# Tuning a nanobody against an acyl carrier protein

The starting design was a 122-residue nanobody set against an acyl carrier protein from Saccharomonospora. All structures and changes in binding described here come from computation, not experiment.

Target sequence: MTTFGLEDLKRLLTSDSNTGDGSEITESSLTDEFTELGYDSLALLELVSKVEREFGIKLPDDALENMLTPKSTVDYISARIAEKEENRT

Starting nanobody: QVQLVESGGGSVQPGESLRLSCQASGRGASIASMAWYRQAPGKQRELVARILKDGSIKYGDSAWGRFTISRDNTRNTVYLQMTSLNVEDTAVYYCNGVFLFRGLPPTLERYWGRGTQVTVSS

Predicted complex (target, then binder):
Amino acid sequence: MTTFGLEDLKRLLTSDSNTGDGSEITESSLTDEFTELGYDSLALLELVSKVEREFGIKLPDDALENMLTPKSTVDYISARIAEKEENRT
Amino acid sequence: QVQLVESGGGSVQPGESLRLSCQASGRGASIASMAWYRQAPGKQRELVARILKDGSIKYGDSAWGRFTISRDNTRNTVYLQMTSLNVEDTAVYYCNGVFLFRGLPPTLERYWGRGTQVTVSS
């Protein structure tokens, strides 16, 4: 069984050159916008690519508009993964 | 490219209500969030309320219990219903929006309106 949570989000946002290595994302910042946490659109697009590869799902072209905060991102991606597993069974 | 137009500001007495409106427009962009910020003289700009595409809402400390954000998706319009106004609510209120532009690559961009003045005085 495959799920997506806050720890997965923090892990996938990490990169060699970033200054937001997941330390800014906590339970108290879940509703803060990613731009306030130091992540730009490129970081979010890389996240999309990593999620698609690791979880074997395809996110729509407009995924970023549902991914403005850590909480909305976890909720959105979790729902997409759940939809994929339901459709396979 | 994107325009945010605020309306509904004005002068009122303490205890009265106001409803602010902000209409968003722009070609090739979709709305990811809409929000109200305010700035009183000599103070930093602060979040009043934000509504995300999925409908989730965040209120700033100053708005708690007195202000309500809502939206009309058919008009791309966000509202701020302000009740029980007091003199500390005197400020310029700014509409803010985050928009997704579908290009290569797609981008999220933040826009600000020009603001609308709210004055509460007895």

Residues are numbered sequentially along each chain, not by an antibody scheme, and mutations always belong to the nanobody.

All three CDRs touched the target, on a surface mixing acidic side chains with leucines. In CDR1, S30 hydrogen-bonded to target E65, while A32 lay against target E65 and L68. CDR2 supplied salt bridges from R50, K53 and K58 to the target's E33, E65 and D32, respectively. From CDR3, V98, L100, P105, P106 and L108 covered the target's L45, D62, L64, E65 and L68, with R102 and R110 pairing with target D62 and E33.

## Round 1: Positions 32 and 98

A32→L in CDR1 and V98→L in CDR3 were predicted to weaken binding. L32 met the same target residues as alanine, E65 and L68, but L98 only grazed target L68 and E33, giving up valine's snug contact with L68. Neighboring contacts shifted too, with P105 leaving target L45. The extra bulk may have disturbed the fit.

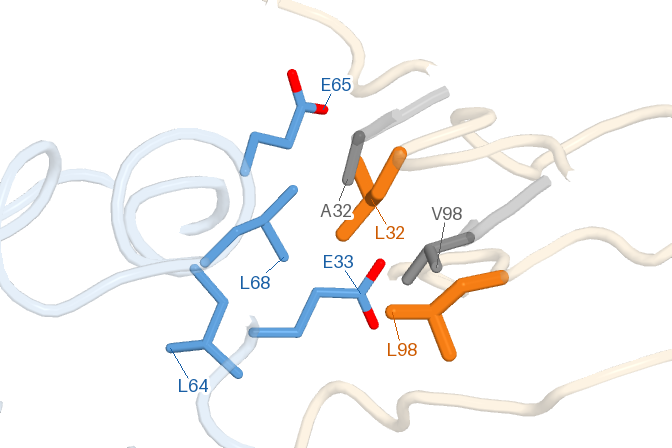
A32→L and V98→L near target E33, L64, E65 and L68, with old side chains in gray, new ones in orange and target residues in blue. Dashes in these pictures mark polar contacts in a single prediction; the text goes by what most predictions agree on, which may be fewer bonds.

## Round 2: Positions 30, 98 and 100

With S30→Y, V98→Y and L100→I, predicted affinity fell sharply. The original residues had bonded to target E65, rested on target L68, and lain across target D62 and E65, respectively. The variant could not be placed reliably, so crowding by the tyrosines is only a guess.

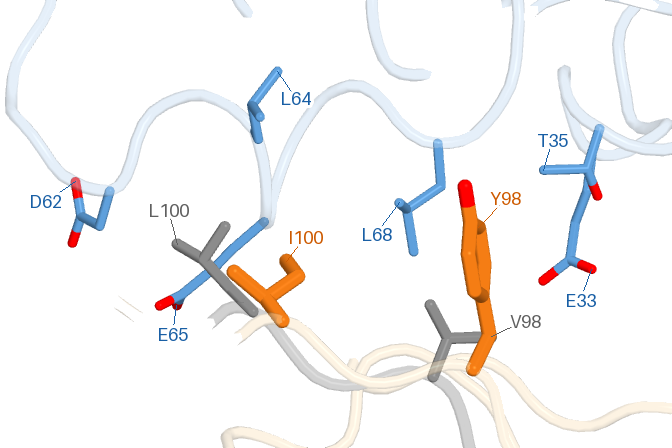
L100→I and V98→Y beside target D62, L64, E65 and L68.

## Round 3: Positions 50 and 52

The CDR2 mutations R50→H and L52→S brought a large predicted loss. R50 had hydrogen-bonded to the backbone of target T31 and formed a salt bridge with target E33, while L52 had skimmed target L68, T69 and S72. No trustworthy pose emerged, but histidine, shorter and mostly neutral, would be a poor substitute for arginine here.

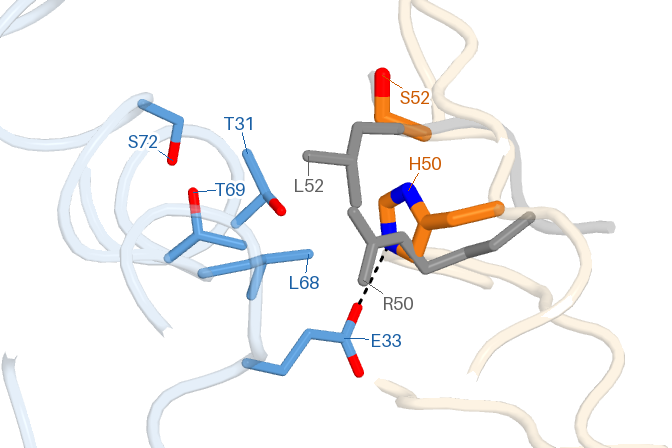
R50→H and L52→S with target T31, E33, L68, T69 and S72.

## Round 4: Positions 33 and 100

Predicted binding was weaker with S33→F and L100→N. The CDR1 phenylalanine pressed against target E33 and L68, which serine had hardly reached, and N100 hydrogen-bonded to target E65. However, R50 lost its salt bridge to target E33, and V98 and L108 came off target L68. The new contacts may have displaced more useful ones.

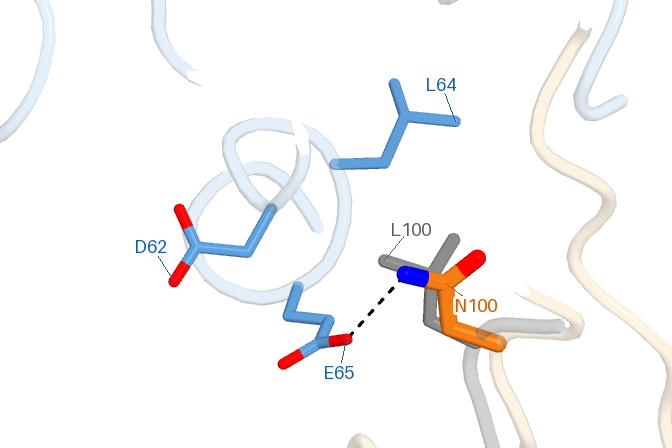
L100→N next to target D62, L64 and E65.

## Round 5: Positions 100 and 106

L100→R and P106→K, both in CDR3, left predicted affinity about the same. R100 kept leucine's packing and added a salt bridge to target E65, while K106 exchanged proline's contact with target L45 for a bridge to target D61. Meanwhile, R102 lost its pairing with target D62 and V98 left target L68, so gains and losses perhaps canceled.

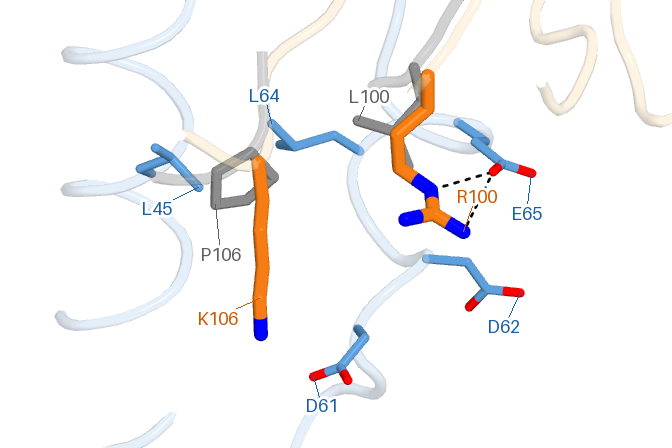
L100→R and P106→K with target L45, D61, D62 and E65.

## Round 6: Positions 30, 58 and 100

Combining S30→N, K58→F and L100→R was predicted to weaken binding greatly, and the variant's position was uncertain. Phenylalanine could not replace lysine's salt bridge to target D32, and asparagine might not preserve serine's bond to target E65. Since R100 had been tolerated in round 5, these two are the likelier suspects.

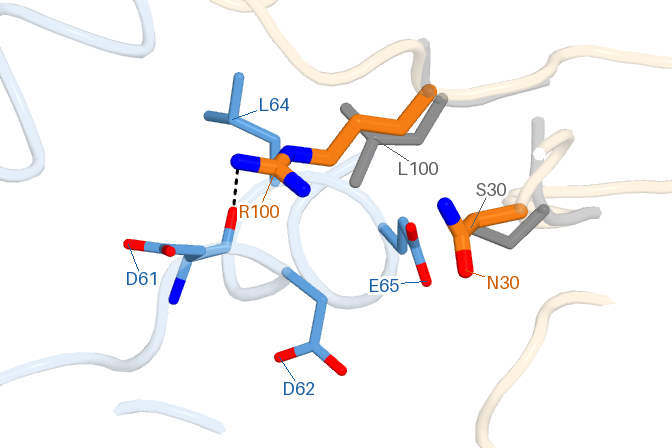
L100→R and S30→N near target D61, D62, L64 and E65.

## Round 7: Positions 31, 33 and 110

I31→V, S33→G and R110→E produced essentially no predicted change. Position 31 made no lasting target contact either way, and G33 just brushed target L68. E110 replaced arginine's salt bridge to target E33 and hydrogen bond to target T35 with an acid facing an acid. The contacts do not explain why this was tolerated.

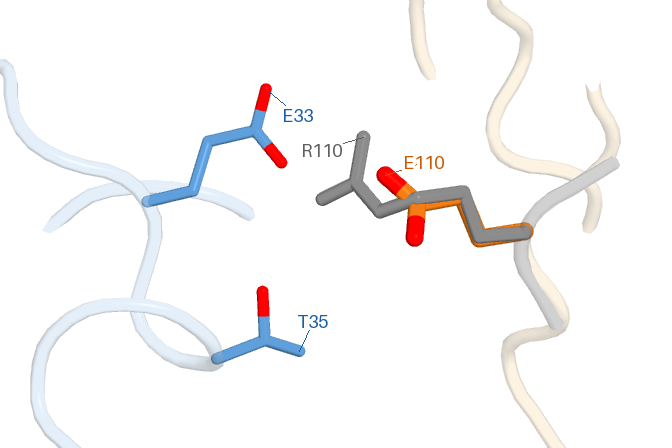
R110→E beside target E33 and T35.

## Round 8: Positions 33 and 107

S33→G in CDR1 and T107→R in CDR3 were predicted to strengthen binding. G33 lost serine's faint touch on target E33 but still brushed target L68. R107, like threonine, only grazed target S41, and P105 left target L45. No new contact accounts for the gain, though glycine may have let its loop settle more comfortably. This replaced the start as the best design so far.

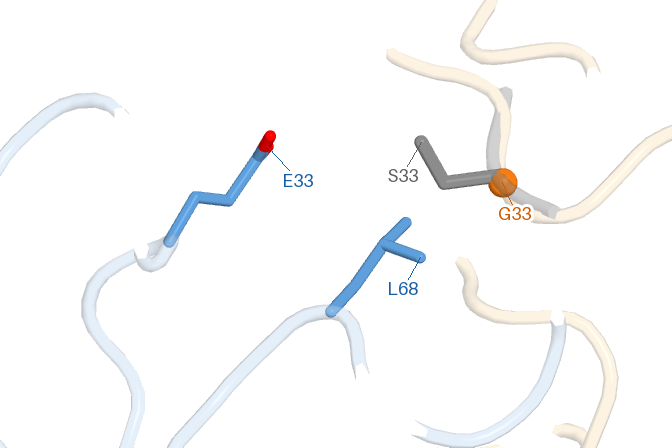
S33→G near target E33 and L68.

## Round 9: Positions 30, 98 and 100

Predicted affinity fell steeply with S30→K, V98→H and L100→H. The histidines kept their predecessors' packing and added hydrogen bonds, H98 to target E33 and H100 to target E65. But K30 lacked serine's bond to target E65, L108 slipped off target L64, and R110 lost its bond to target T35. Polar rings may fit poorly beside the target's leucines.

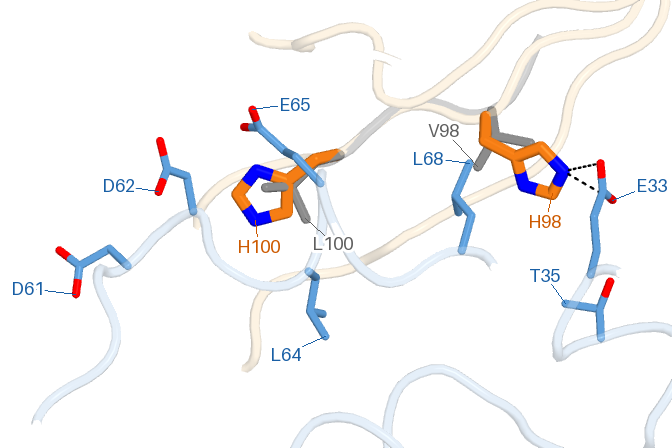
L100→H and V98→H among target E33, D62, L64, E65 and L68.

## Round 10: Positions 29 and 58

A29→Q and K58→R made little difference to predicted binding. Position 29 in CDR1 stayed clear of the target. R58 retained lysine's contacts with target T31 and D32 and added a hydrogen bond to the T31 backbone, suggesting that either positive side chain could serve. Neither mutation was kept.

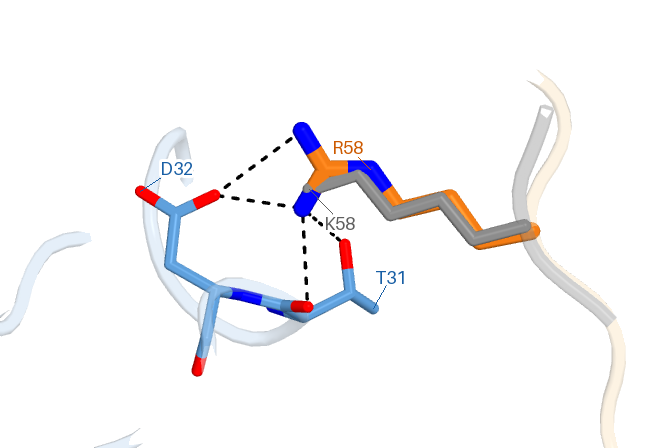
K58→R beside target T31 and D32.

## Round 11: Positions 107 and 110

Pairing R107→T with R110→E gave a predicted loss. Position 107 still only grazed target S41, while E110 again gave up arginine's bonds and put negative charge near target E33. Repulsion is plausible, but the same mutation was tolerated in round 7. There it was compared with the starting design, and the accompanying mutations may have masked a cost.

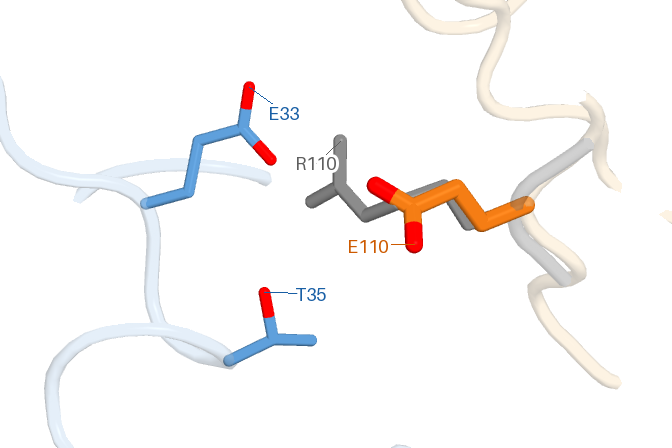
R110→E with target E33 and T35.

## Round 12: Positions 50 and 108

R50→P and L108→H were predicted to weaken binding severely, leaving no dependable pose. Proline could not supply arginine's hydrogen bond to the target T31 backbone and might distort the strand. L108 had bonded through its backbone to target S41 and nestled against target L64 and L68, a greasy spot that histidine probably suits less well.

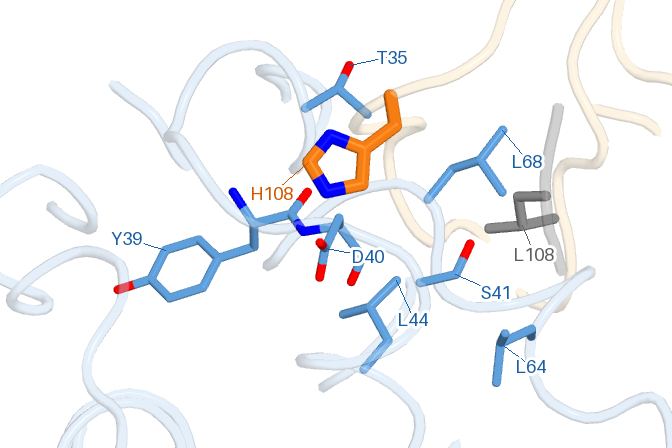
L108→H, with the variant laid onto the earlier design's pose, near target S41, L44, L64 and L68.

## Round 13: Positions 100 and 108

Predicted binding was far weaker after L100→W and L108→V, and the arrangement of the complex was doubtful. Both replacements were hydrophobic, so shape may have mattered. Tryptophan could be too broad for leucine's place against target D62 and E65, and valine too short to reach target L64 and L68.

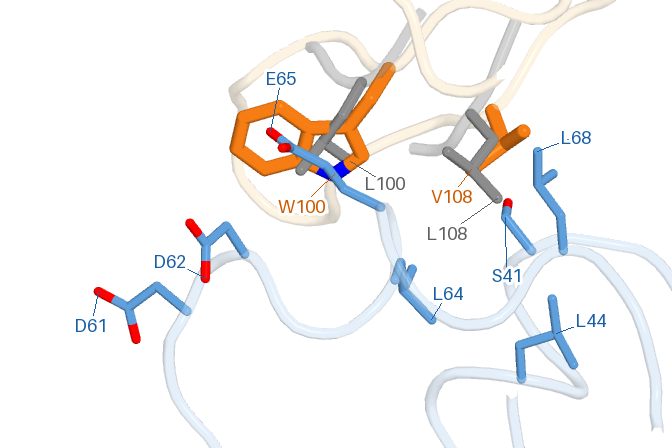
L100→W and L108→V with target S41, D62, L64, E65 and L68.

## Round 14: Positions 50 and 108

R50→F together with L108→D caused a major predicted loss, again without a reliable pose. Phenylalanine cannot donate arginine's hydrogen bond to target T31, and aspartate would put a charge where leucine had met target L64 and L68. Either could be responsible.

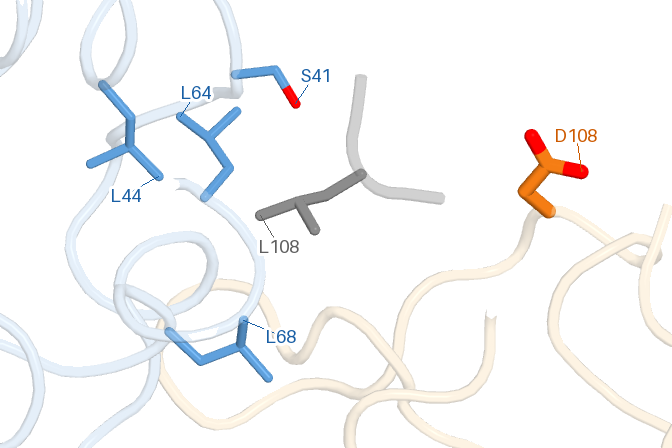
L108→D, with the variant laid onto the earlier design's pose, beside target S41, L44, L64 and L68.

## Round 15: Positions 28 and 31

With G28→I and I31→A in CDR1, predicted affinity rose. Neither position touched the target consistently, before or after. Elsewhere, L100 gained contact with target L64, while A32 and L108 left target L68 and R110 lost its bond to target T35. These shifts do not clearly explain the gain, which may reflect a changed loop shape. Both mutations joined G33 and R107 in the best design so far.

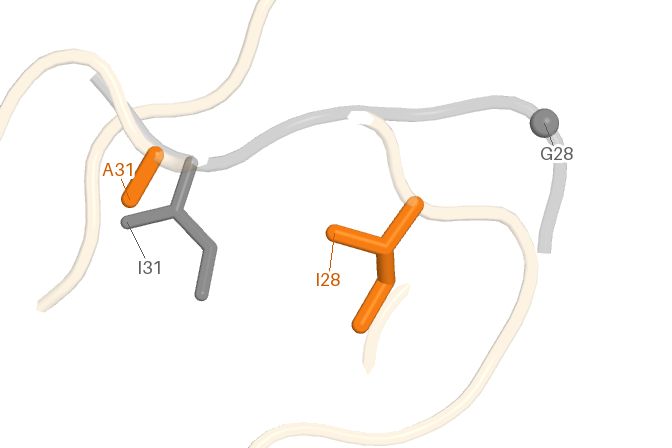
I31→A and G28→I, with no target residue close enough to be drawn.

## Round 16: Positions 58, 101 and 107

K58→R, F101→D and R107→S delivered a predicted gain. R58 kept lysine's bonds to target T31 and D32 and also reached the T31 backbone. In CDR3, position 101 remained off the target and position 107 still skimmed target S41. The added hydrogen bond may have helped, but it also appeared without benefit in round 10, so credit cannot be assigned. All three mutations were kept.

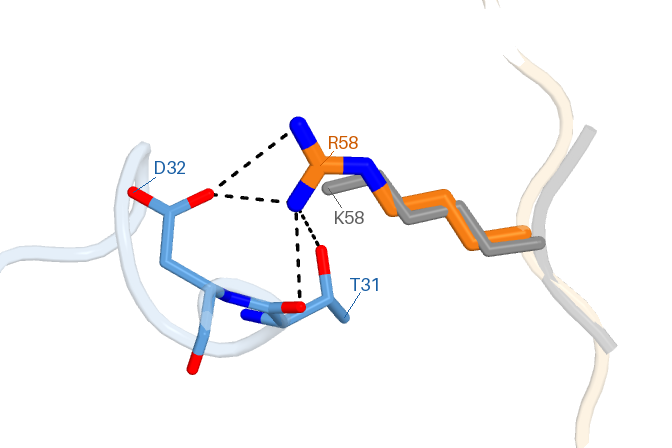
K58→R with target T31 and D32.

## What this target wants

The round 16 design was the best overall, with a confidently modelled interface and much stronger predicted binding than the start. It carried G28→I, I31→A, S33→G, K58→R, F101→D and T107→S.

Final nanobody: QVQLVESGGGSVQPGESLRLSCQASGRIASAAGMAWYRQAPGKQRELVARILKDGSIRYGDSAWGRFTISRDNTRNTVYLQMTSLNVEDTAVYYCNGVFLDRGLPPSLERYWGRGTQVTVSS

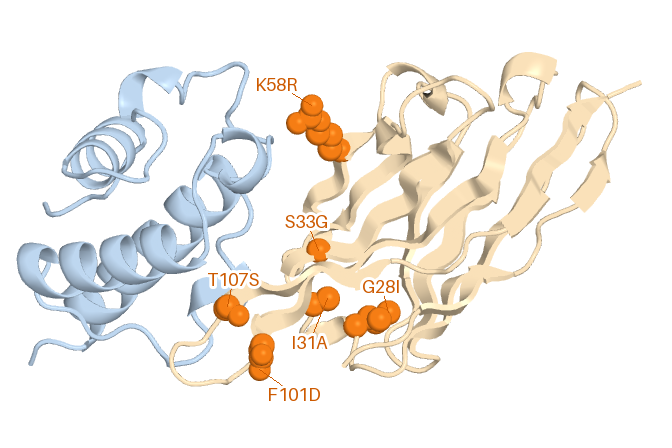
The final complex, with the target in pale blue, the nanobody in pale orange and side chains that differ from the start as orange spheres.

The predictions favor positive side chains facing the target's acids: nanobody R50 and R110 at E33, R58 at D32, and K53 and R102 at E65. The nanobody's D54 remained near target D75, a possible repulsion that went untested.

They also favor modest hydrophobic side chains over the target's leucines: nanobody A32, L52 and V98 on L68, L100 and L108 on L64, and P106 on L45. Every variant that replaced R50 or L108 suffered a large predicted loss, although neither was changed alone.

Mutations were always combined, so individual lessons remain tentative. Still, the predictions argue against bulkier residues at nanobody positions 32, 33 and 98, polar or shorter ones at 108, and new bonds that cost existing packing. The predicted gains came from leaving that core in place, keeping position 58 positive, and changing loop residues that touched the target little or not at all.